The awkward thing about this site on PhnA protein from Myxococcia is its mix of surfaces. A tryptophan and two methionines offer greasy area to bury, but glutamates and aspartates sit all around them, so a binder has to cover the one while answering the charge of the other. The binder here is a nanobody. Both the structures and the verdicts below are computed, not measured: a model scores predicted interfaces, and nobody knows whether any of these designs really binds.

Target: MAKGKDKHNAYQNALQLLGKDLARRAKSKCELSGTPGTLRIFDLEGFGTEPSLDHTLMVCPEVAAHLEHKGLKGAALHYLETAVWSELPVIRRAAVRILEAVDEPWAREAIDNAKMMDANTAEDDEVY

Starting nanobody: EVQLVESGGGLVQAGGSLRLSCVASGITISNNILAWYRQPPGNERDWVATIKGEKTYYADSVKGRFTVSRDNAKNTLYLQMNSLEPEDTATYYCWDYKNNIWGQGTLVTVSS

The predicted pose of the binder on its target:
């Protein structure tokens, strides 16, 4: 078979091998929206990078579309306000990927919150 | 199983103070991420403050006026709101990251 097709098949197989670990982490819920239902593996790095739990997550079809910047309608995106507080960096990174396509003040605030969770120095809270 | 119940809302004049409580049951709050959100009448829900461990985070609009804290012995999250403004009028909700649940909310009305 063609070498490019063999590498793509190996990539897909590697993704599927992560499936048990991802399902265990996701606990049958979309890792961004918390919605139960049918989930699929989404890889933030895509083909060309070895699949890993650090850049893959389980998502429902609607959120998978959002990650591809499709169907970005306001009310359907408010799960992102809470996703940015995830303890998992991969979930925060996925949330930011969607939020970067949303040009609204609440989305910019959510991105800043994800950045503060990423950075250990995000403790410049002011006490009045 | 897990339940969040807010209280402490009410009517207050501008410049006043209120302390909101969120009593959690079914979980221990000390190892969780907890937050306050608010929904002004007729508007979308806004983030207010988050606490994770000893770290606290605030929206720019409330920084310096609001303080989030918790009392592990009472399993309760607090929001101390000082120097209240009419724009702070909203239903305030607490949110639990681990279980992704919300309380029923408590209404705060700030009159001018």
């Amino acid at each position: 078979m063609a070498k490019g097709k063999d590498k793509h098949n190996a990539y897909q197989n590697a993704l599927q091998l992560l499936g048990k670990d991802l399902a265990r982490r996701a606990k049958s819920k979309c890792e961004l929206s918390g919605t139960p239902g049918t989930l699929r593996i989404f890889d933030l790095e895509g083909f060309g990078t070895e699949p890993s739990l650090d850049h893959t997550l389980m998502v429902c079809p609607e959120v998978a579309a959002h990650l591809e910047h499709k169907g970005l309608k306001g009310a359907a995106l408010h799960y992102l306000e809470t996703a940015v507080w995830s303890e998992l960096p991969v979930i925060r990174r996925a949330a930011v990927r969607i939020l970067e396509a949303v040009d609204e003040p609440w989305a910019r605030e959510a991105i800043d919150n994800a950045k503060m969770m990423d950075a250990n120095t995000a403790e410049d809270d002011e006490v009045y | 199983e897990v339940q969040l119940v807010e209280s402490g809302g009410g009517l207050v004049q501008a410049g006043g103070s209120l302390r909101l409580s969120c009593v959690a049951s079914g979980i221990t709050i000390s190892n969780n991420i907890l937050a306050w959100y608010r929904q002004p009448p007729g508007n979308e829900r806004d983030w207010v403050a988050t606490i994770k461990g000893e770290k606290t985070y605030y929206a720019d609009s409330v920084k310096g006026r609001f303080t989030v804290s918790r009392d592990n012995a009472k399993n309760t999250l607090y929001l101390q709101m000082n120097s209240l403004e009419p724009e702070d009028t909203a239903t305030y909700y607490c949110w639990d990251y681990k279980n992704n649940i919300w309380g029923q909310g408590t209404l705060v009305t700030v009159s001018s």

On the target, W85 is the central aromatic, with M116 and M117 nearby and E81, E87, E109, E123 and D124 supplying negative charge. In the starting model, the binder's framework residues Y37 and W47 and its CDR residues T50, Y57, W95 and Y97 all contact W85. K52 in CDR2 lies against M117, and framework R45 forms a salt bridge with E81. Each variant below is compared with the best design so far.

Start with Y97→I in CDR3. Y97 packs against W85, S86 and E87, and its side chain hydrogen-bonds to S86 and to the backbone of E87. When Y97→I is introduced into the best design so far, predicted binding to the target declines. The model can't place I97 with confidence. Isoleucine is greasy but can't make a side-chain hydrogen bond, which may be the problem. Y97 stays.

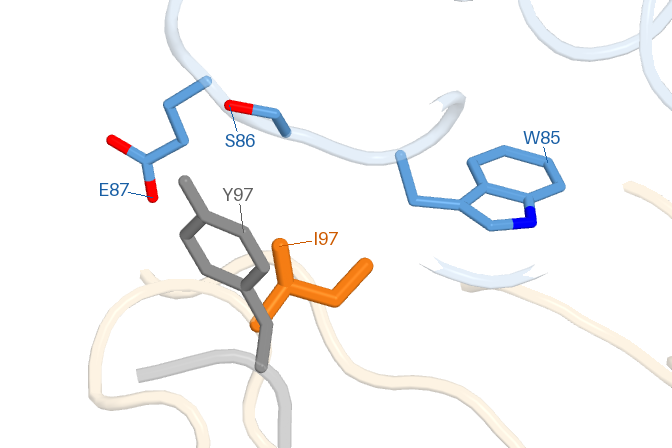
Close-up of Y97→I near target residues W85, S86 and E87, with the old side chain in gray, the new one in orange and the target in blue. Throughout, dashed lines are the polar contacts of just the one model drawn; the description keeps to bonds found in a majority of the models.

The next variant is T50→Y + Y58→F, both in CDR2. T50 packs on W85, while Y58 has no steady contact with the target. With T50→Y + Y58→F, the association of this binder with the target is predicted to deteriorate badly. Neither new side chain gets a trustworthy position. Tyrosine is much bulkier than threonine, so crowding at 50 is a reasonable guess, but the pair can't be separated. Both mutations are dropped.

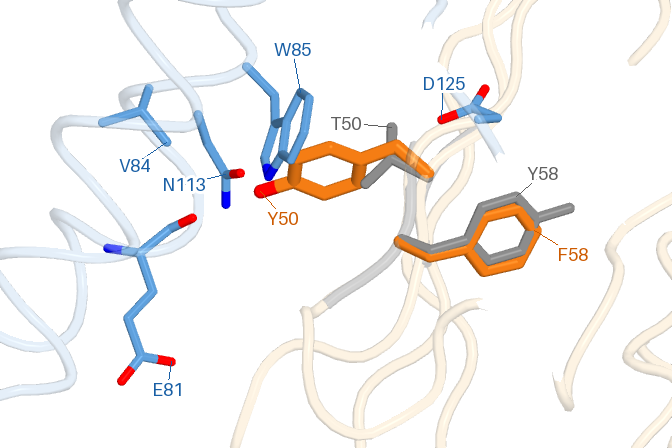
Close-up of T50→Y + Y58→F, laid onto the earlier design's pose, with target residues E81, V84, W85, N113 and D125.

Now three CDR2 mutations together: K55→H + Y57→Q + Y58→K. K55 only grazes N120 and E123, Y57 packs on W85 and M116, and Y58 still touches nothing steadily. The K55→H + Y57→Q + Y58→K variant looks like a much worse binder than the best design so far, as modelled. The predicted interface is too uncertain to read contacts from. Swapping an aromatic for polar glutamine beside W85 may contribute, though no single mutation can be blamed. The design stays as it was.

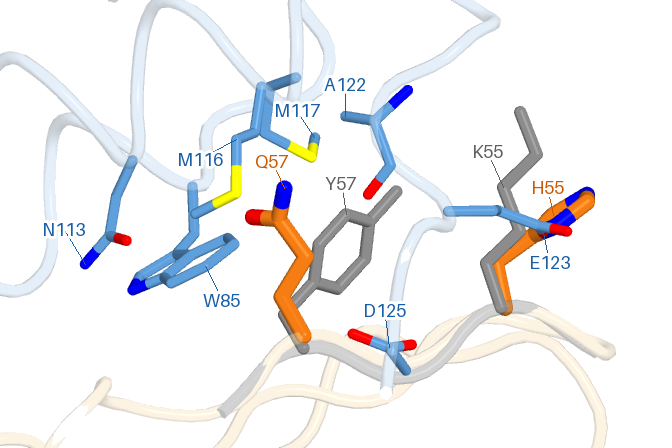
Close-up of Y57→Q and K55→H, laid onto the earlier design's pose, with target residues W85, N113, M116, M117, A122, E123 and D125.

E54→D + Y97→I revisits position 97 alongside a CDR2 residue, E54, that has no steady target contact. Y97 still has its packing on W85, S86 and E87 and its two hydrogen bonds. E54→D + Y97→I within the binding region of the binder is predicted to disfavor binding to the target. D54 touches nothing steadily either, and I97 keeps only the W85 packing. That fits the idea that the lost hydrogen bonds matter. Neither mutation is kept.

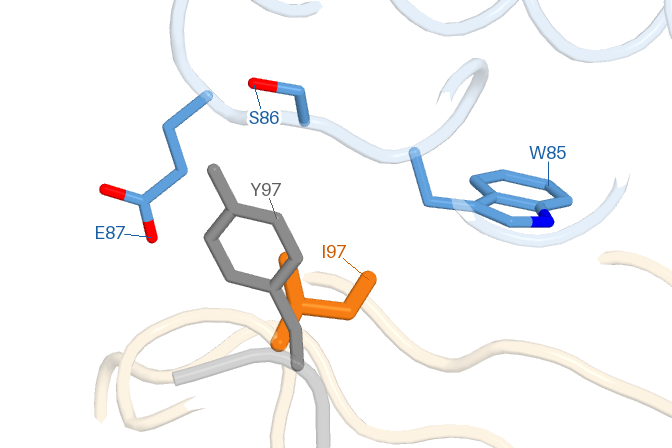
Close-up of Y97→I in the variant that also carries E54→D, with target residues W85, S86 and E87.

I33→L + T50→A + Y57→L touches CDR1 and CDR2. I33 packs on E87, T50 on W85, and Y57 on W85 and M116. When the three are introduced into the best design so far, predicted binding falls sharply. None of the new residues is placed confidently. Losing the aromatic ring at 57 is one plausible cost, but the three changes are tangled together. All are discarded.

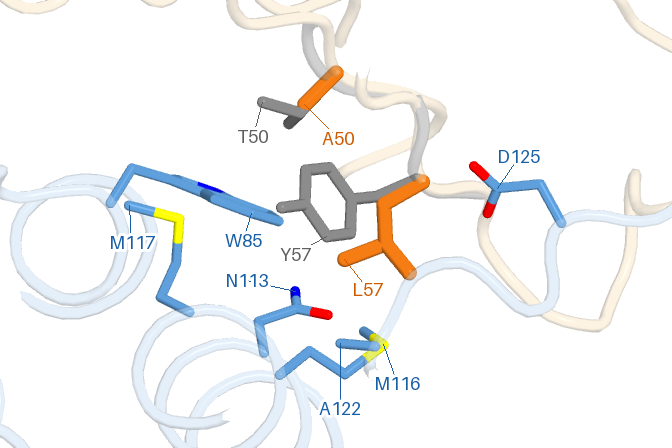
Close-up of Y57→L and T50→A, laid onto the earlier design's pose, with target residues W85, N113, M116, M117, A122 and D125.

K55→R is a single CDR2 mutation that keeps the positive charge. K55 has only glancing contact with N120 and E123. With K55→R, the association of this binder with the target seems to improve, according to the model. R55 now packs on N120, hydrogen-bonds to it, and forms salt bridges with E123 and D124. Arginine's larger charged group probably suits this acidic edge better than lysine does. R55 is carried forward.

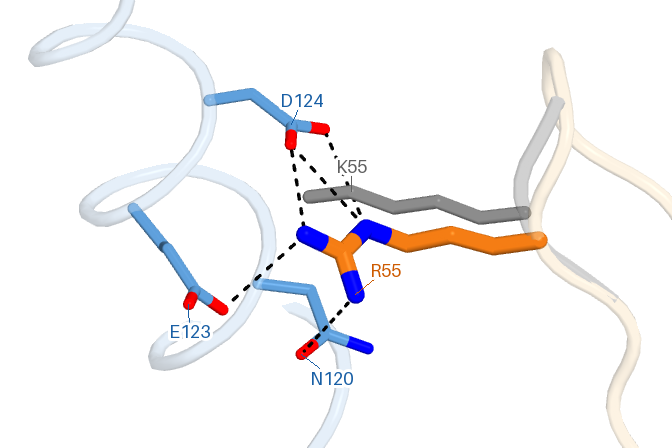
Close-up of K55→R with target residues N120, E123 and D124.

N100→K goes into CDR3, where N100 just brushes G34 of the target. The N100→K variant looks like a far worse binder than the best design so far, by prediction. The binder settles into a different pose, with K100 making only slight contact with A119 and E123. A long, charged lysine may not fit where the smaller asparagine sat, although the contacts don't settle it. N100 stays.

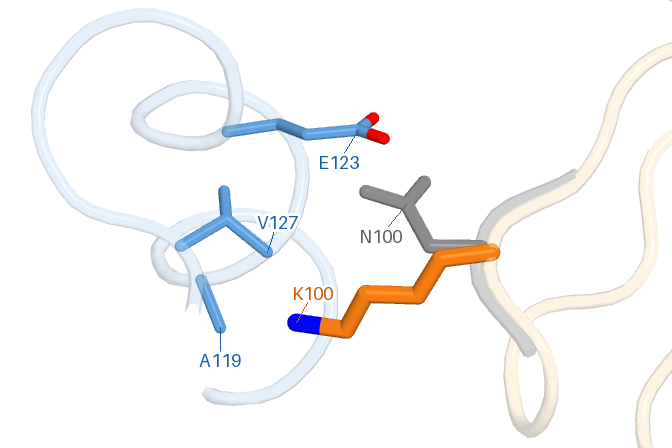
Close-up of N100→K, with the old binder laid onto the new pose, and target residues A119, E123 and V127.

T50→Y + R55→S + Y97→F hits three contact positions: T50 on W85, R55 with its N120 contacts and its salt bridges to E123 and D124, and Y97 with its packing and hydrogen bonds at S86 and E87. T50→Y + R55→S + Y97→F within the binding region of the binder is predicted to disfavor binding strongly. No new contact can be read reliably. Serine has no charge to offer the acidic residues and phenylalanine lacks tyrosine's hydroxyl, but the shares of blame are unknown. The previous residues remain.

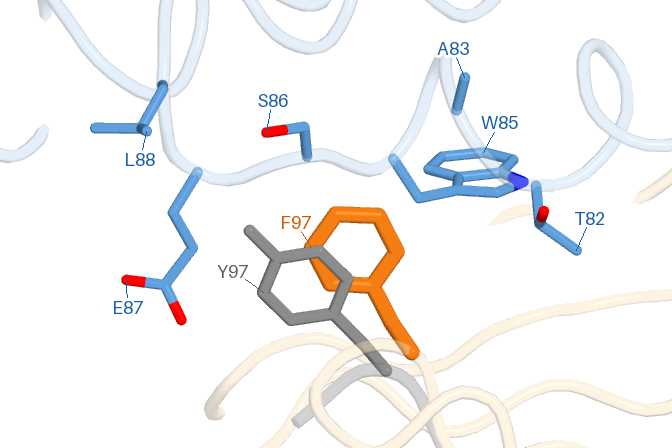
Close-up of Y97→F, laid onto the earlier design's pose, with target residues T82, A83, W85, S86, E87 and L88.

K52→R + Y57→F stays in CDR2. In the current best, K52 packs on M117 and hydrogen-bonds to T121; Y57 packs on W85 and M116 and hydrogen-bonds to N120. When K52→R + Y57→F is introduced into the best design so far, binding is expected to drop a long way. The model has no settled placement for R52 or F57, so the contacts offer no explanation. Neither is adopted here.

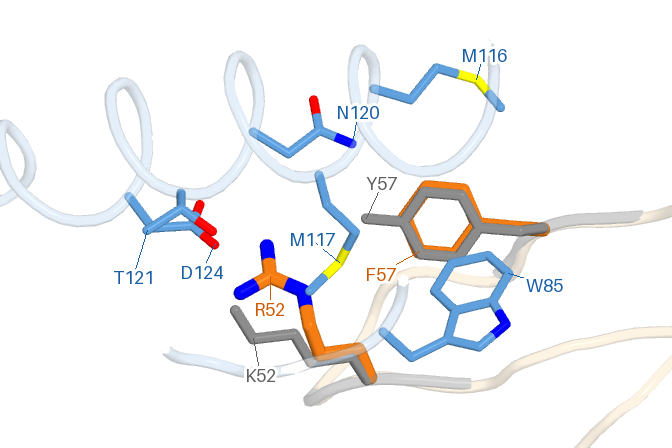
Close-up of K52→R + Y57→F, laid onto the earlier design's pose, with target residues W85, M116, M117, N120, T121 and D124.

The same pair can be tried with a CDR1 change: N31→D + K52→R + Y57→F. N31 has no steady target contact, and K52 and Y57 start from the contacts just described. With N31→D + K52→R + Y57→F, the association of this binder with the target seems to improve in the model. R52 packs on E87 and M117, forms salt bridges with E87 and D124, and hydrogen-bonds to N120. F57 packs on W85, M116 and N120. R55 loses its hydrogen bond to N120 and its salt bridge with D124. The extra charge pairing at 52 probably helps. N31→D is the only difference from the previous variant, yet D31 touches nothing steadily, so its effect is unexplained. All three are carried forward.

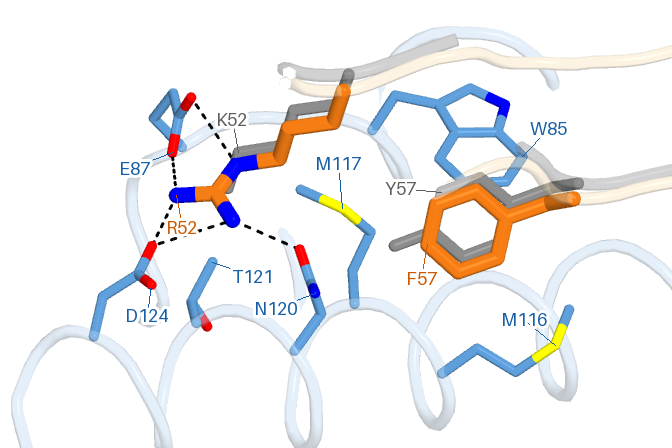
Close-up of K52→R and Y57→F in the variant that also carries N31→D, with target residues W85, E87, M116, M117, N120, T121 and D124.

N32→D + N99→D changes one residue in CDR1 and one in CDR3, neither in steady contact with the target. The N32→D + N99→D variant looks like a better binder than the best design so far, again as a prediction. The aspartates make no steady contact either, and Y97 even loses its packing on W85. The contacts don't explain the gain, and the two mutations can't be told apart. Both are carried forward.

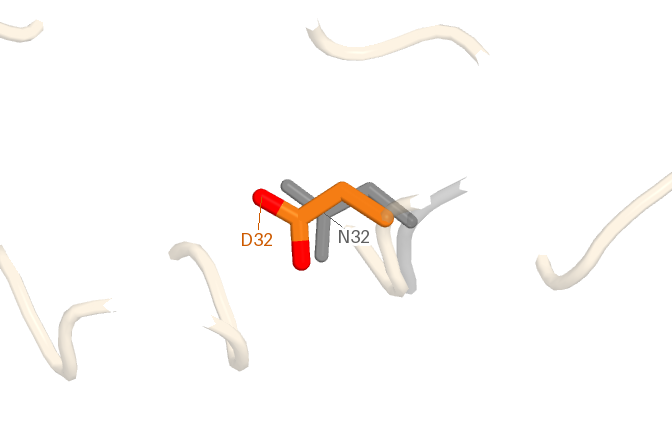
Close-up of N32→D, where no target residue is close enough to be drawn.

R52→Y + Y97→H alters two well-connected positions. R52 has salt bridges with E87 and D124, packing on M117 and a hydrogen bond to N120; Y97 packs on S86 and E87 and hydrogen-bonds to S86 and the backbone of E87. R52→Y + Y97→H within the binding region of the binder is predicted to disfavor binding by a wide margin. Y52 keeps only M117, H97 keeps only packing on S86, and R55 regains its hydrogen bond to N120. Loss of the positive charge at 52 is a likely contributor. Both revert.

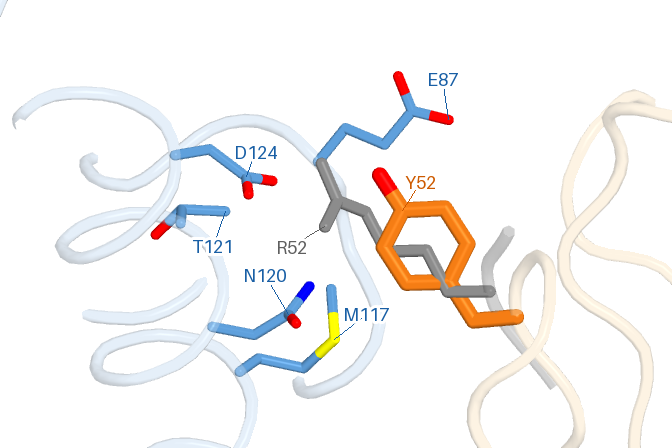
Close-up of R52→Y in the variant that also carries Y97→H, with target residues E87, M117, N120, T121 and D124.

R52→N tests that position alone, starting from the same R52 contacts. When R52→N is introduced into the best design so far, predicted binding declines steeply. N52 makes only faint contact with M117 and N120, and F57 stops packing on N120. Asparagine is shorter and uncharged, so it probably can't replace the salt bridges. R52 stays.

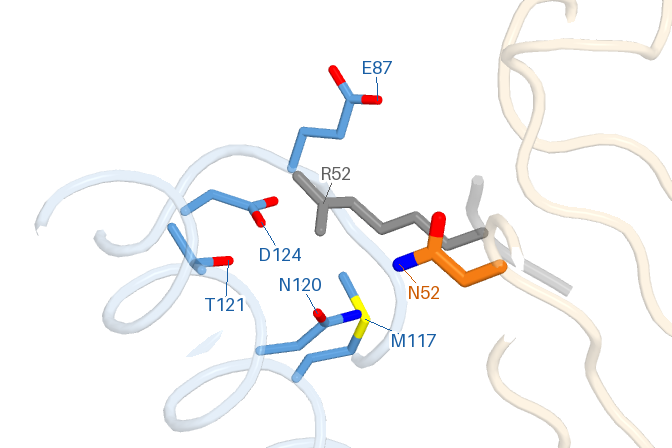
Close-up of R52→N with target residues E87, M117, N120, T121 and D124.

W95→Q is a single CDR3 mutation at a residue that packs on T82 and W85. With W95→Q, the association of this binder with the target seems to deteriorate severely in the model. Q95 scarcely reaches T82. Y97 shifts to pack on T82 and W85 but loses its hydrogen bonds to S86 and E87, and Y37 loses its hydrogen bond to W85. Glutamine's lack of a large aromatic surface is the likely root. W95 stays.

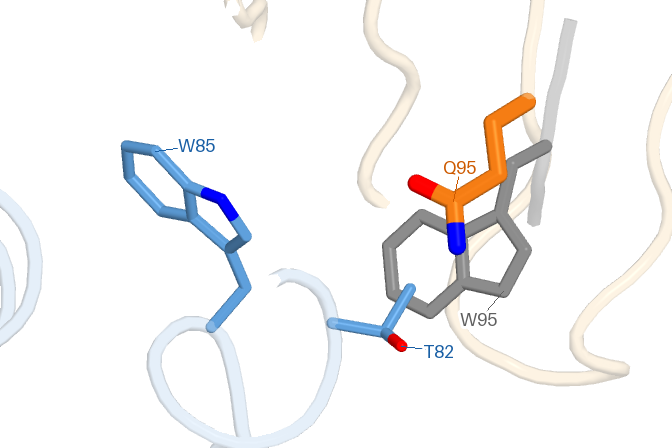
Close-up of W95→Q with target residues T82 and W85.

I33→T + F57→S + N100→S trims three side chains. I33 packs on W85 and E87, F57 on W85, M116 and N120, and N100 lightly touches S33, G34 and T82. The I33→T + F57→S + N100→S variant looks like a far worse binder than the best design so far, on the model's reckoning. No replacement is confidently placed. Less greasy surface around W85 is a fair suspicion, but not one that singles out a mutation. All three are rejected.

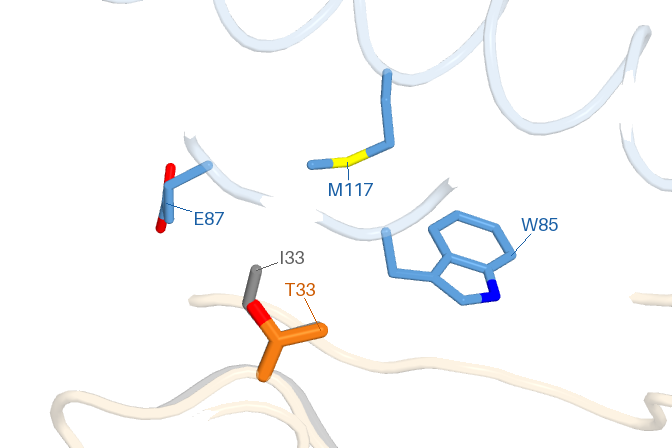
Close-up of I33→T, laid onto the earlier design's pose, with target residues W85, E87 and M117.

F57→L + Y97→G takes away two aromatics. F57 packs on W85, M116 and N120; Y97 packs on S86 and E87 and hydrogen-bonds to S86 and the backbone of E87. F57→L + Y97→G within the binding region of the binder is predicted to disfavor binding heavily. Neither new residue has a dependable position. Leucine has no ring and glycine no side chain to make those contacts, though which loss costs more is unclear. Both are dropped.

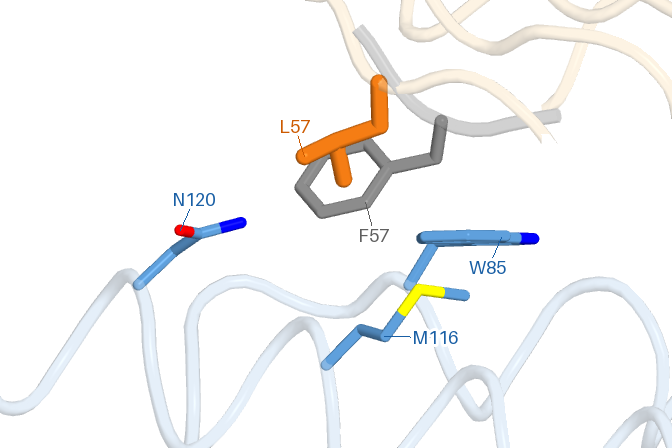
Close-up of F57→L in the variant that also carries Y97→G, with target residues W85, M116 and N120.

That leaves the N32→D + N99→D variant as the overall best. It carries N31→D, N32→D, K52→R, K55→R, Y57→F and N99→D, and is predicted to bind far better than the start.

Final nanobody: EVQLVESGGGLVQAGGSLRLSCVASGITISDDILAWYRQPPGNERDWVATIRGERTFYADSVKGRFTVSRDNAKNTLYLQMNSLEPEDTATYYCWDYKDNIWGQGTLVTVSS

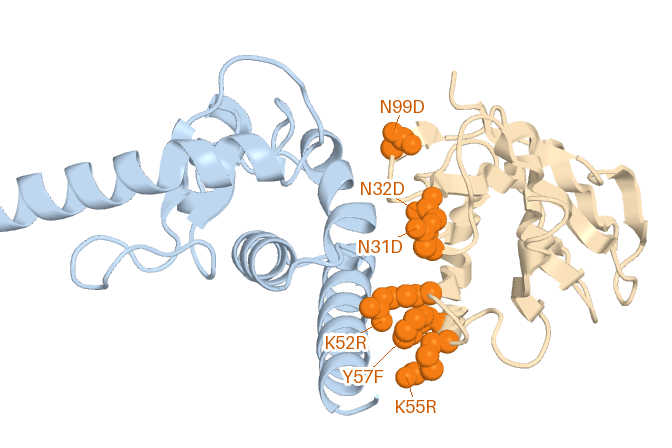
The whole final complex, with the target in pale blue, the binder in pale orange and the side chains that differ from the start as orange spheres.

So what does this target want from a binder? The predictions favor aromatic cover over W85 together with positive charge facing the acidic residues. W95 should stay a large aromatic, since glutamine alone is costly. Position 97 favors tyrosine: isoleucine alone is worse, and every other replacement also fails, though in company. Its hydrogen bonds to S86 and E87 seem to count for more than its packing on W85, which the best design does without.

Arginine is favored at 52, where it pairs with E87 and D124 and where asparagine alone fails, and at 55, where it reaches E123 and N120. Position 57 accepts phenylalanine in the best design, but that same mutation fails without N31→D, so context matters. Glutamine, leucine and serine there appear only in losing combinations. I'd keep T50 and I33 too, more cautiously, because their replacements were never tested alone. Avoid lysine at 100, which shifts the whole pose. The aspartates at 31, 32 and 99 come with predicted gains that the contacts don't explain, so treat them as useful here, not as a general rule.